# Stepwise replacements in a minibinder against a Flavobacteriaceae HTH hxlR-type domain-containing protein

Target sequence: MFILKNVDIQYFSICQYCLFLQSKKLLMKENNENKYTEIQSVLDAIEVIGGKWKFPIIYSLCDHTKRFKELENELKGISPKALSNALKDLEMNGLIHREVFPTVPVTVEYSLTPYGKDLKPVLSALQEWGKKHREKIVESCKEKN

Starting binder: SKREIEEVLKLKDITLETMAKINLKILEEGKKNGLSVDKTLSKLERAFKIFKRIGRKLFDIYYDLKDELNQ

The two are predicted to dock like this:
């Protein structure tokens, strides 16, 4: 079992998940269970990007860095608590970077990391499927009238 | 303070070490007791959820201390 020392705090959540996956892999190898590896990739993704607001935040940051209030305004209906929690989760998984600037008043900005930018194709696929699903629902409602 | 931040980072490392030890114990107990793959996996998942919650609490404390340092 690999034990990590002096890990940067922004990799903490990744390291916890890595330890879980190492243990799961050992269990599967000892029991010849290769099927769990295939579905585990989907579970890995859901563990990191699951929930209502994480992809909308990533979408909002695709163009440029933004401040907390800018994100709050763009993401209609999100509470400050929900936004704060989602940003912390994204930061803990290395998907965004939080920068504090010594301006007066202090400026805090959020941006996608290179790792976070790797999610752009996933976001595009999700958006396309979401549009198709909405169209299917609308069509179904018209047919029942 | 910087010292408080250093203590949180130390607790972070201890948490990772403890998680590794508990995961190994779960695997060893599963083999010793002849548990099914599903039962051992369920124990690993429950342990992961507990440590994830602990990790989030440490991150929240770290976050607050860092913001205090910047004031």
């Amino acid at each position: 079992m690999f034990i990590l020392k002096n890990v940067d705090i922004q990799y903490f959540s990744i390291c916890q998940y890595c330890l879980f996956l190492q243990s799961k892999k050992l269990l599967m190898k000892e029991n010849n269970e290769n099927k769990y590896t295939e579905i585990q990739s989907v579970l890995d993704a859901i563990e990191v990007i699951g929930g209502k607001w994480k992809f909308p935040i990533i979408y909002s940051l695709c163009d440029h860095t933004k401040r907390f209030k800018e994100l709050e305004n763009e993401l209609k209906g999100i509470s400050p608590k929900a936004l704060s929690n989602a940003l912390k989760d994204l930061e803990m998984n290395g998907l965004i970077h939080r920068e504090v600037f010594p301006t007066v008043p202090v400026t805090v900005e959020y941006s996608l990391t290179p790792y976070g930018k790797d999610l752009k194709p996933v976001l595009s696929a999700l958006q396309e499927w979401g549009k198709k699903h909405r169209e299917k629902i609308v069509e179904s409602c018209k047919e029942k009238n | 303070s910087k010292r408080e931040i250093e203590e949180v980072l130390k607790l972070k490392d201890i948490t990772l070490e403890t998680m590794a030890k508990i995961n190994l114990k779960i695997l060893e107990e599963g083999k010793k007791n002849g548990l099914s793959v599903d039962k051992t996996l369920s124990k690993l998942e429950r342990a992961f959820k507990i440590f994830k919650r602990i990790g989030r609490k440490l991150f929240d404390i770290y976050y607050d201390l860092k913001d205090e340092l910047n004031q």

Every structure and binding outcome below was predicted by computation, and nothing was measured.

## Step 1

Changing the binder's asparagine 23 to threonine, leucine 44 to isoleucine and tyrosine 62 to arginine gave far worse predicted binding than the starting design. Asn23 had hydrogen-bonded to the target's Ser23, Leu44 had packed against its Phe20 and Ser23, and Tyr62 against its Ile9. The variant could not be placed reliably, and the starting design remained the current lead.

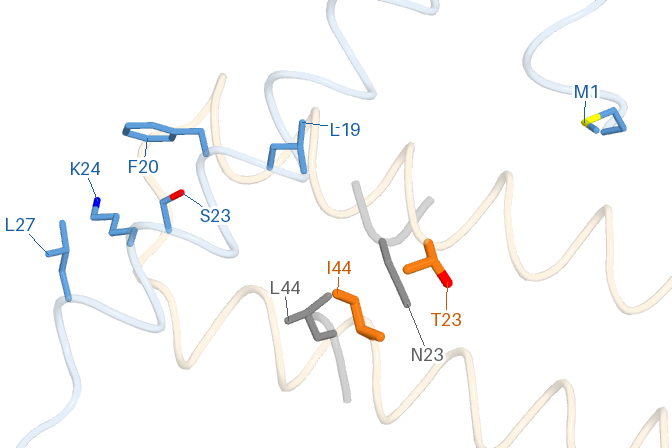
Leucine 44 to isoleucine and asparagine 23 to threonine near the target's Phe20 and Ser23, with old side chains gray, new ones orange and target residues blue. Each close-up shows one of several predicted models, with close polar atoms joined by dashes; the text goes by what most predictions agree on, which may be fewer bonds.

## Step 2

With lysine 10 to glutamate, leucine 35 to glutamate, lysine 52 to serine and tyrosine 63 to lysine, predicted affinity sank below the current lead's. Positions 10 and 35 made no lasting contact. Ser52 lost the salt bridge to the target's Glu47, while Lys63 paired with the target's Glu91 but sat near its like-charged Arg98. Either change could have contributed.

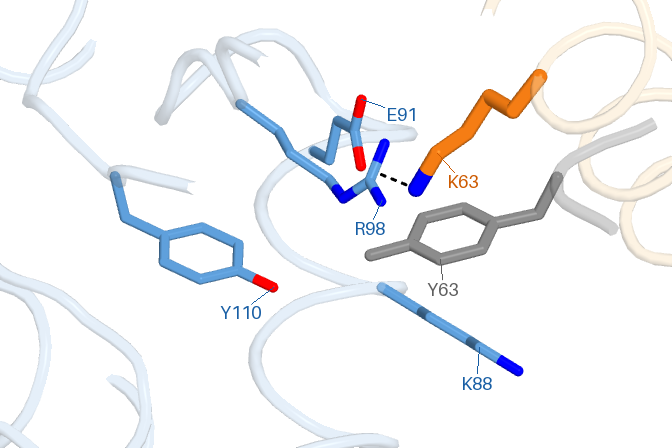
Tyrosine 63 to lysine near the target's Lys88, Glu91 and Arg98.

## Step 3

Phenylalanine 59 to asparagine was predicted to be detrimental to binding. The ring, in the binder's second helix, had lain against the target's Ile9, Lys88, Glu91 and Met92. Asparagine reached only Ile9, which suggested that this site needed a larger, nonpolar surface.

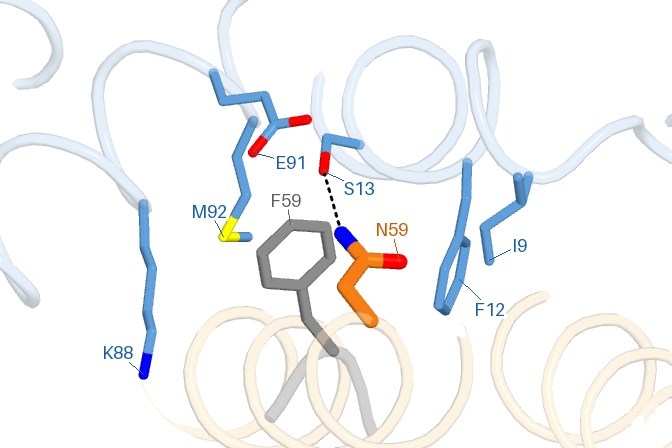
Phenylalanine 59 to asparagine among the target's Ile9, Lys88, Glu91 and Met92.

## Step 4

With phenylalanine 48 changed to tyrosine, modelled affinity rose. The second-helix ring still packed against the target's Gln16, Tyr17, Phe20 and Glu47, and now also hydrogen-bonded to Glu47. The added hydroxyl probably explained the gain, and this variant became the current lead.

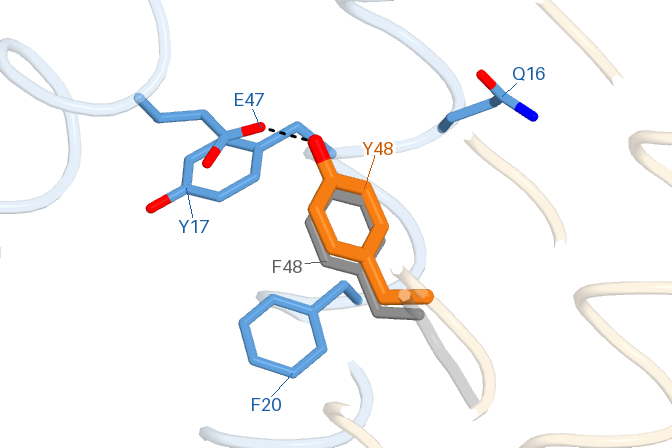
Phenylalanine 48 to tyrosine beside the target's Gln16, Tyr17, Phe20 and Glu47.

## Step 5

Aspartate 13 to glutamate, alanine 20 to isoleucine, tyrosine 63 to glutamate and asparagine 70 to phenylalanine were together a predicted gain. Glu13 made no lasting contact, and Ile20 met the target's Leu19 as alanine had. Phe70 extended packing from the target's Val100 to its Pro102. Glu63 lost tyrosine's hydrogen bond to the target's Arg98 but stayed against it, near the like-charged Glu91. No single replacement could be credited, and all four were carried forward.

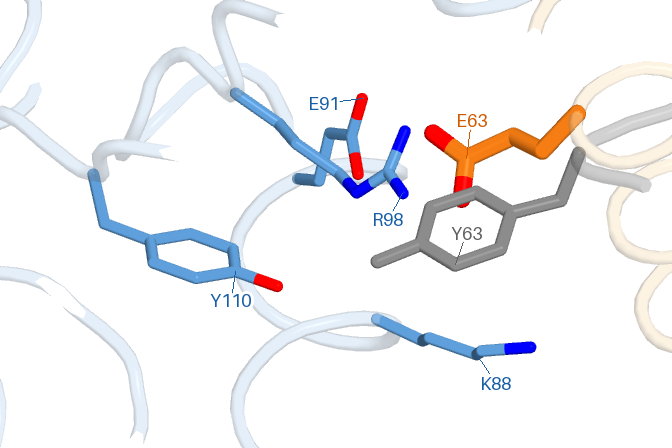
Tyrosine 63 to glutamate near the target's Lys88, Glu91 and Arg98.

## Step 6

Against the current lead, methionine 19 to glutamine gave far worse predicted binding. Met19, in the first helix, had packed against the target's Gln16, Leu19 and Phe20. The variant had no dependable binding geometry, so no new contacts could explain the result.

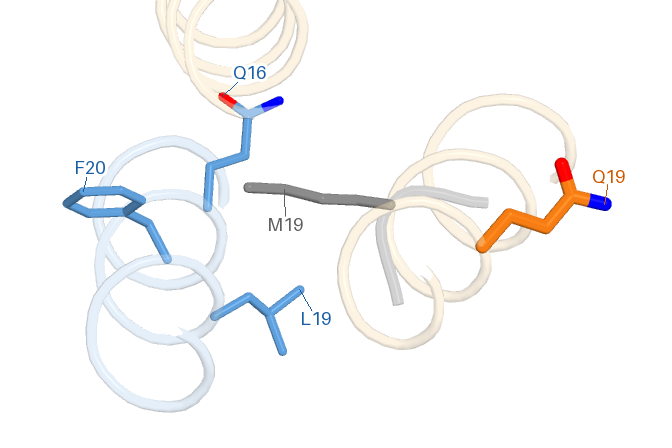
Methionine 19 to glutamine, laid onto the earlier pose beside the target's Gln16, Leu19 and Phe20.

## Step 7

With glutamate 63 to isoleucine, predicted affinity dropped below the current lead's. Glu63 had rested on the target's Arg98, whereas isoleucine made no lasting contact. A branched hydrocarbon was probably a poor match for this charged patch.

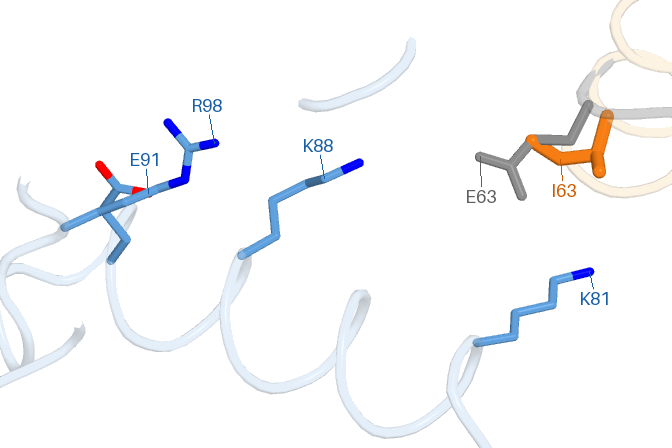
Glutamate 63 to isoleucine near the target's Lys88, Glu91 and Arg98.

## Step 8

Methionine 19 to glutamate was predicted to be highly detrimental. No reliable complex emerged. Placing a charge where methionine had met the target's Leu19 and Phe20 may have been costly, although neutral glutamine had also fared badly in this background.

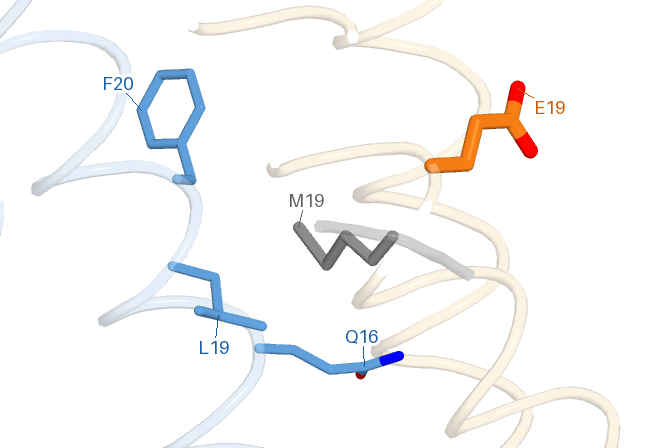
Methionine 19 to glutamate, laid onto the earlier pose beside the target's Gln16, Leu19 and Phe20.

## Step 9

With lysine 52 to aspartate, aspartate 60 to asparagine, glutamate 63 to glutamine and aspartate 67 to valine, computed affinity fell sharply. Positions 52, 60 and 67 lost their salt bridges to the target's Glu47, Lys88 and Arg98, respectively, and Tyr48 lost its hydrogen bond to Glu47. Gln63 hydrogen-bonded to the target's Glu91 and Arg98, and Val67 touched its Val100, but these contacts apparently did not compensate.

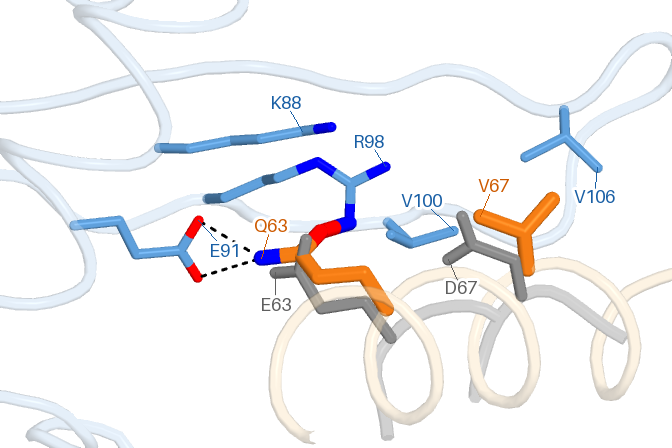
Glutamate 63 to glutamine and aspartate 67 to valine near the target's Glu91, Arg98 and Val100.

## Step 10

Glutamate 17 to aspartate was predicted to be binding-neutral. Asp17 formed a salt bridge with the target's Lys5, which Glu17 lacked in the current lead, but the binder's Leu16 and Met19 lost packing on the target's Leu19 and Phe20. The effects may have cancelled, and the replacement was not kept.

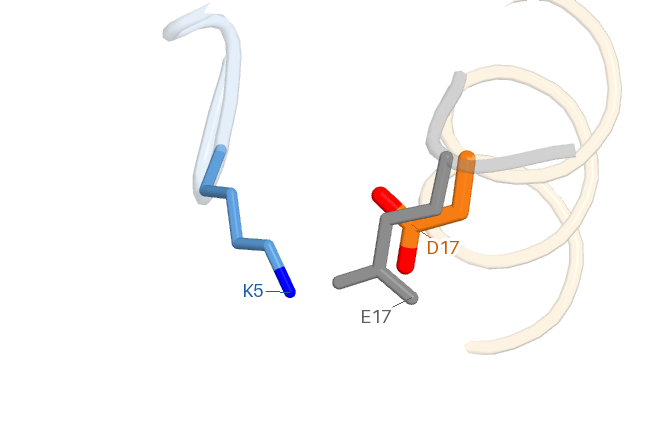
Glutamate 17 to aspartate near the target's Lys5.

## Step 11

Compared with the current lead, tyrosine 48 to histidine gave worse predicted binding. Histidine kept the hydrogen bond to the target's Glu47 and the packing on its Tyr17 and Phe20, but lost Gln16. The site seemed to reward a six-membered ring as well as a hydrogen-bond donor.

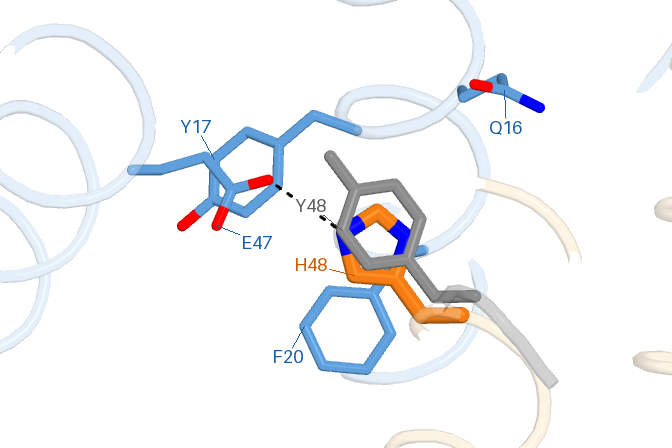
Tyrosine 48 to histidine beside the target's Gln16, Tyr17, Phe20 and Glu47.

## Step 12

With methionine 19 to glutamine, leucine 24 to methionine and aspartate 60 to threonine, predicted affinity sank far below the current lead's. Leu24 had made no lasting contact, but the other replacements removed Met19's nonpolar side chain and Asp60's salt bridge to the target's Lys88. Without a trustworthy complex, their effects could not be separated.

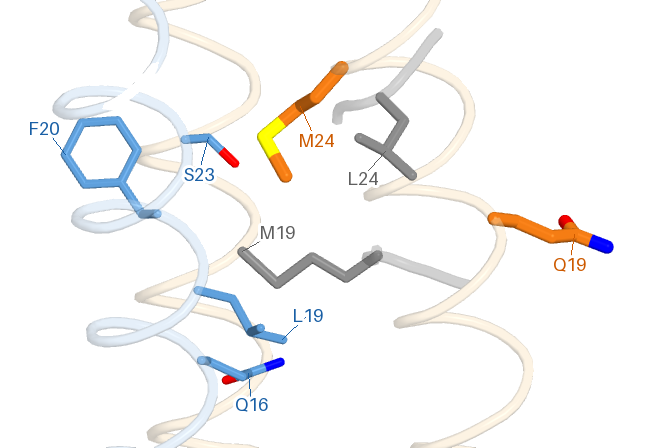
Methionine 19 to glutamine and leucine 24 to methionine, laid onto the earlier pose near the target's Gln16, Leu19, Phe20 and Ser23.

## Step 13

Leucine 27 to alanine, phenylalanine 51 to tyrosine and lysine 52 to isoleucine were predicted to be very detrimental together. The binder's Leu27 had packed against the target's Ser23, Leu26 and Leu27, and Phe51 had made a backbone hydrogen bond with the target's Gln16. The variant's placement was uncertain, but alanine offered little packing surface, and isoleucine could not pair with the target's Glu47.

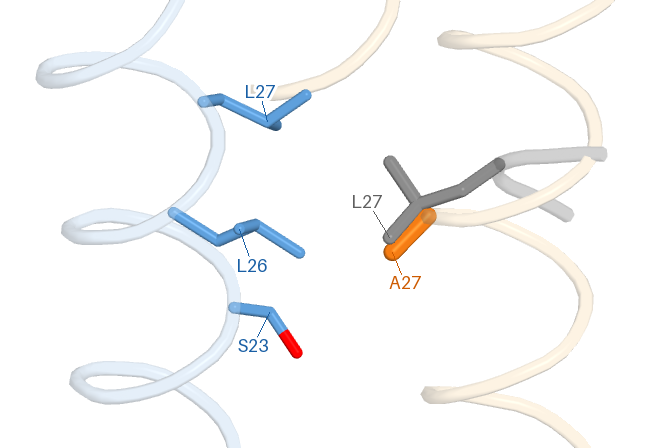
Leucine 27 to alanine beside the target's Ser23, Leu26 and Leu27.

## Step 14

With glutamate 45 to serine, lysine 52 to glutamate and aspartate 60 to phenylalanine, modelled affinity fell steeply. Glu45 had touched the target's Phe20, while Lys52 and Asp60 had paired with its Glu47 and Lys88. No reliable complex formed, though reversing the charge opposite Glu47 was a plausible contributor.

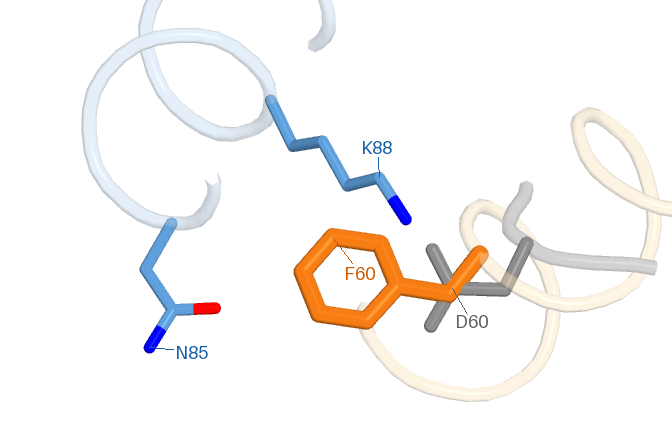
Aspartate 60 to phenylalanine near the target's Asn85 and Lys88.

## Step 15

Lysine 12 to methionine, asparagine 23 to phenylalanine, leucine 41 to tyrosine and arginine 56 to valine were a large predicted loss. Met12 preserved packing on the target's Ile9 and Phe12. Phe23 gained packing on the target's Leu19 and Phe20 but lost the hydrogen bond to Ser23, and Tyr41 lost Phe20. Val56 touched the target's Met92, giving up arginine's bonds to Asn85 and Asp89. The new packing apparently could not offset these losses.

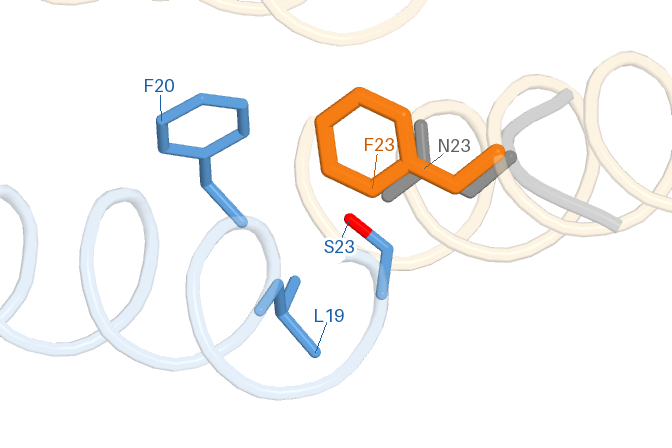
Asparagine 23 to phenylalanine beside the target's Leu19, Phe20 and Ser23.

## Step 16

Against the current lead, leucine 41 to tryptophan gave far worse predicted binding. Leucine had packed against the target's Phe20 and Lys24. Tryptophan kept Lys24 and reached the target's Leu27, Met28 and Tyr36 but, like tyrosine, lost Phe20. Fit against Phe20 probably mattered more than wider contact.

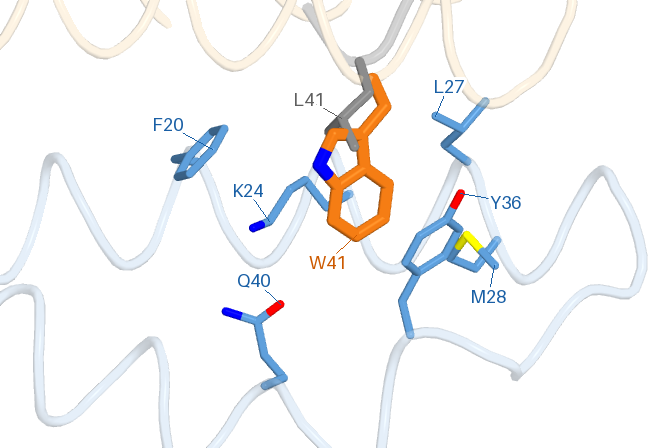
Leucine 41 to tryptophan among the target's Phe20, Lys24, Leu27, Met28 and Tyr36.

## Step 17

With glutamate 17 to aspartate, methionine 19 to glutamine and aspartate 60 to threonine, predicted affinity rose above the current lead's. Gln19 hydrogen-bonded to the backbone and side chain of the target's Gln16 and still packed on its Leu19, though not on Phe20. Thr60 touched the target's Lys88 without a salt bridge, and Asp17 made no lasting contact.

Gln19 had fared badly alone and in step 12, which also included Thr60, while Asp17 alone had been neutral. The contacts did not explain this dependence on context. All three replacements were carried forward.

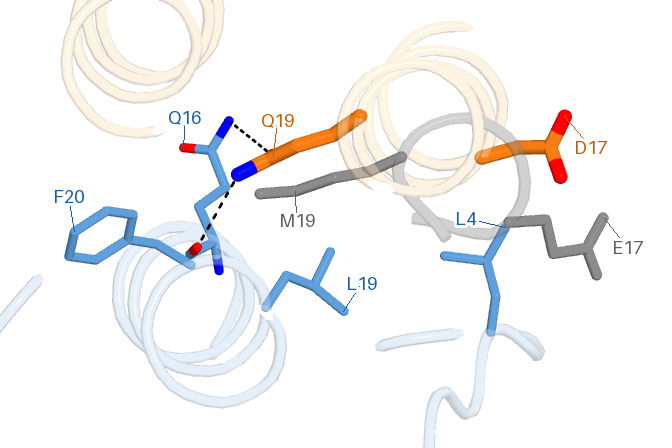
Methionine 19 to glutamine and glutamate 17 to aspartate near the target's Leu4, Gln16, Leu19 and Phe20.

## Step 18

Leucine 9 to proline, glutamine 19 to alanine and phenylalanine 59 to tyrosine were predicted to be strongly detrimental. Leu9 and Phe59 had both packed on the target's Ile9, and alanine could not reproduce Gln19's side-chain hydrogen bonding. Proline may also have disrupted the first helix. The variant could not be positioned with confidence, and the current lead stood.

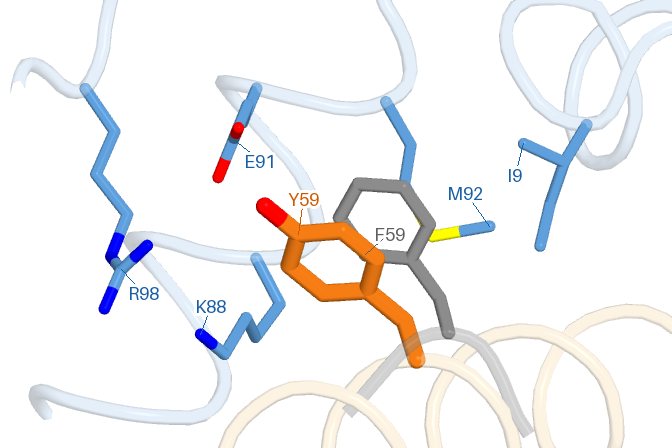
Phenylalanine 59 to tyrosine, laid onto the earlier pose near the target's Ile9, Lys88, Glu91 and Met92.

## The final design and the target's preferences

The best design combined the replacements from steps 4, 5 and 17. It had a confidently modelled interface and far better predicted binding than the starting design.

Final binder: SKREIEEVLKLKEITLDTQIKINLKILEEGKKNGLSVDKTLSKLERAYKIFKRIGRKLFTIYEDLKDELFQ

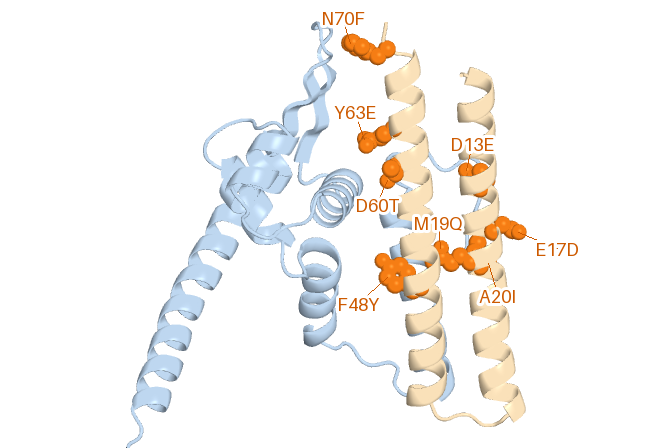
The final complex, with the target pale blue, the binder pale orange and side chains that differ from the start as orange spheres.

The predictions favored close-fitting packing around the target's Phe20, supplied by the binder's Leu41, Leu44 and Tyr48, with the tyrosine also hydrogen-bonding to Glu47. They favored a large nonpolar ring at binder position 59, against the target's Ile9 and Met92.

Complementary charges accompanied this packing: the binder's Lys52 paired with the target's Glu47, Arg56 with Asp89, Glu63 with Lys88 and Arg98, and Asp67 with Arg98. Of these, only position 63 was tested alone, and the salt bridge from position 60 proved dispensable in the final combination. At position 19, methionine was the safer choice, since glutamine was favored only alongside both Asp17 and Thr60.

The predictions argued against a bulky aromatic at binder position 41, a smaller ring at 48, a small polar residue at 59, isoleucine at 63, glutamate at 19 and removing several salt bridges at once.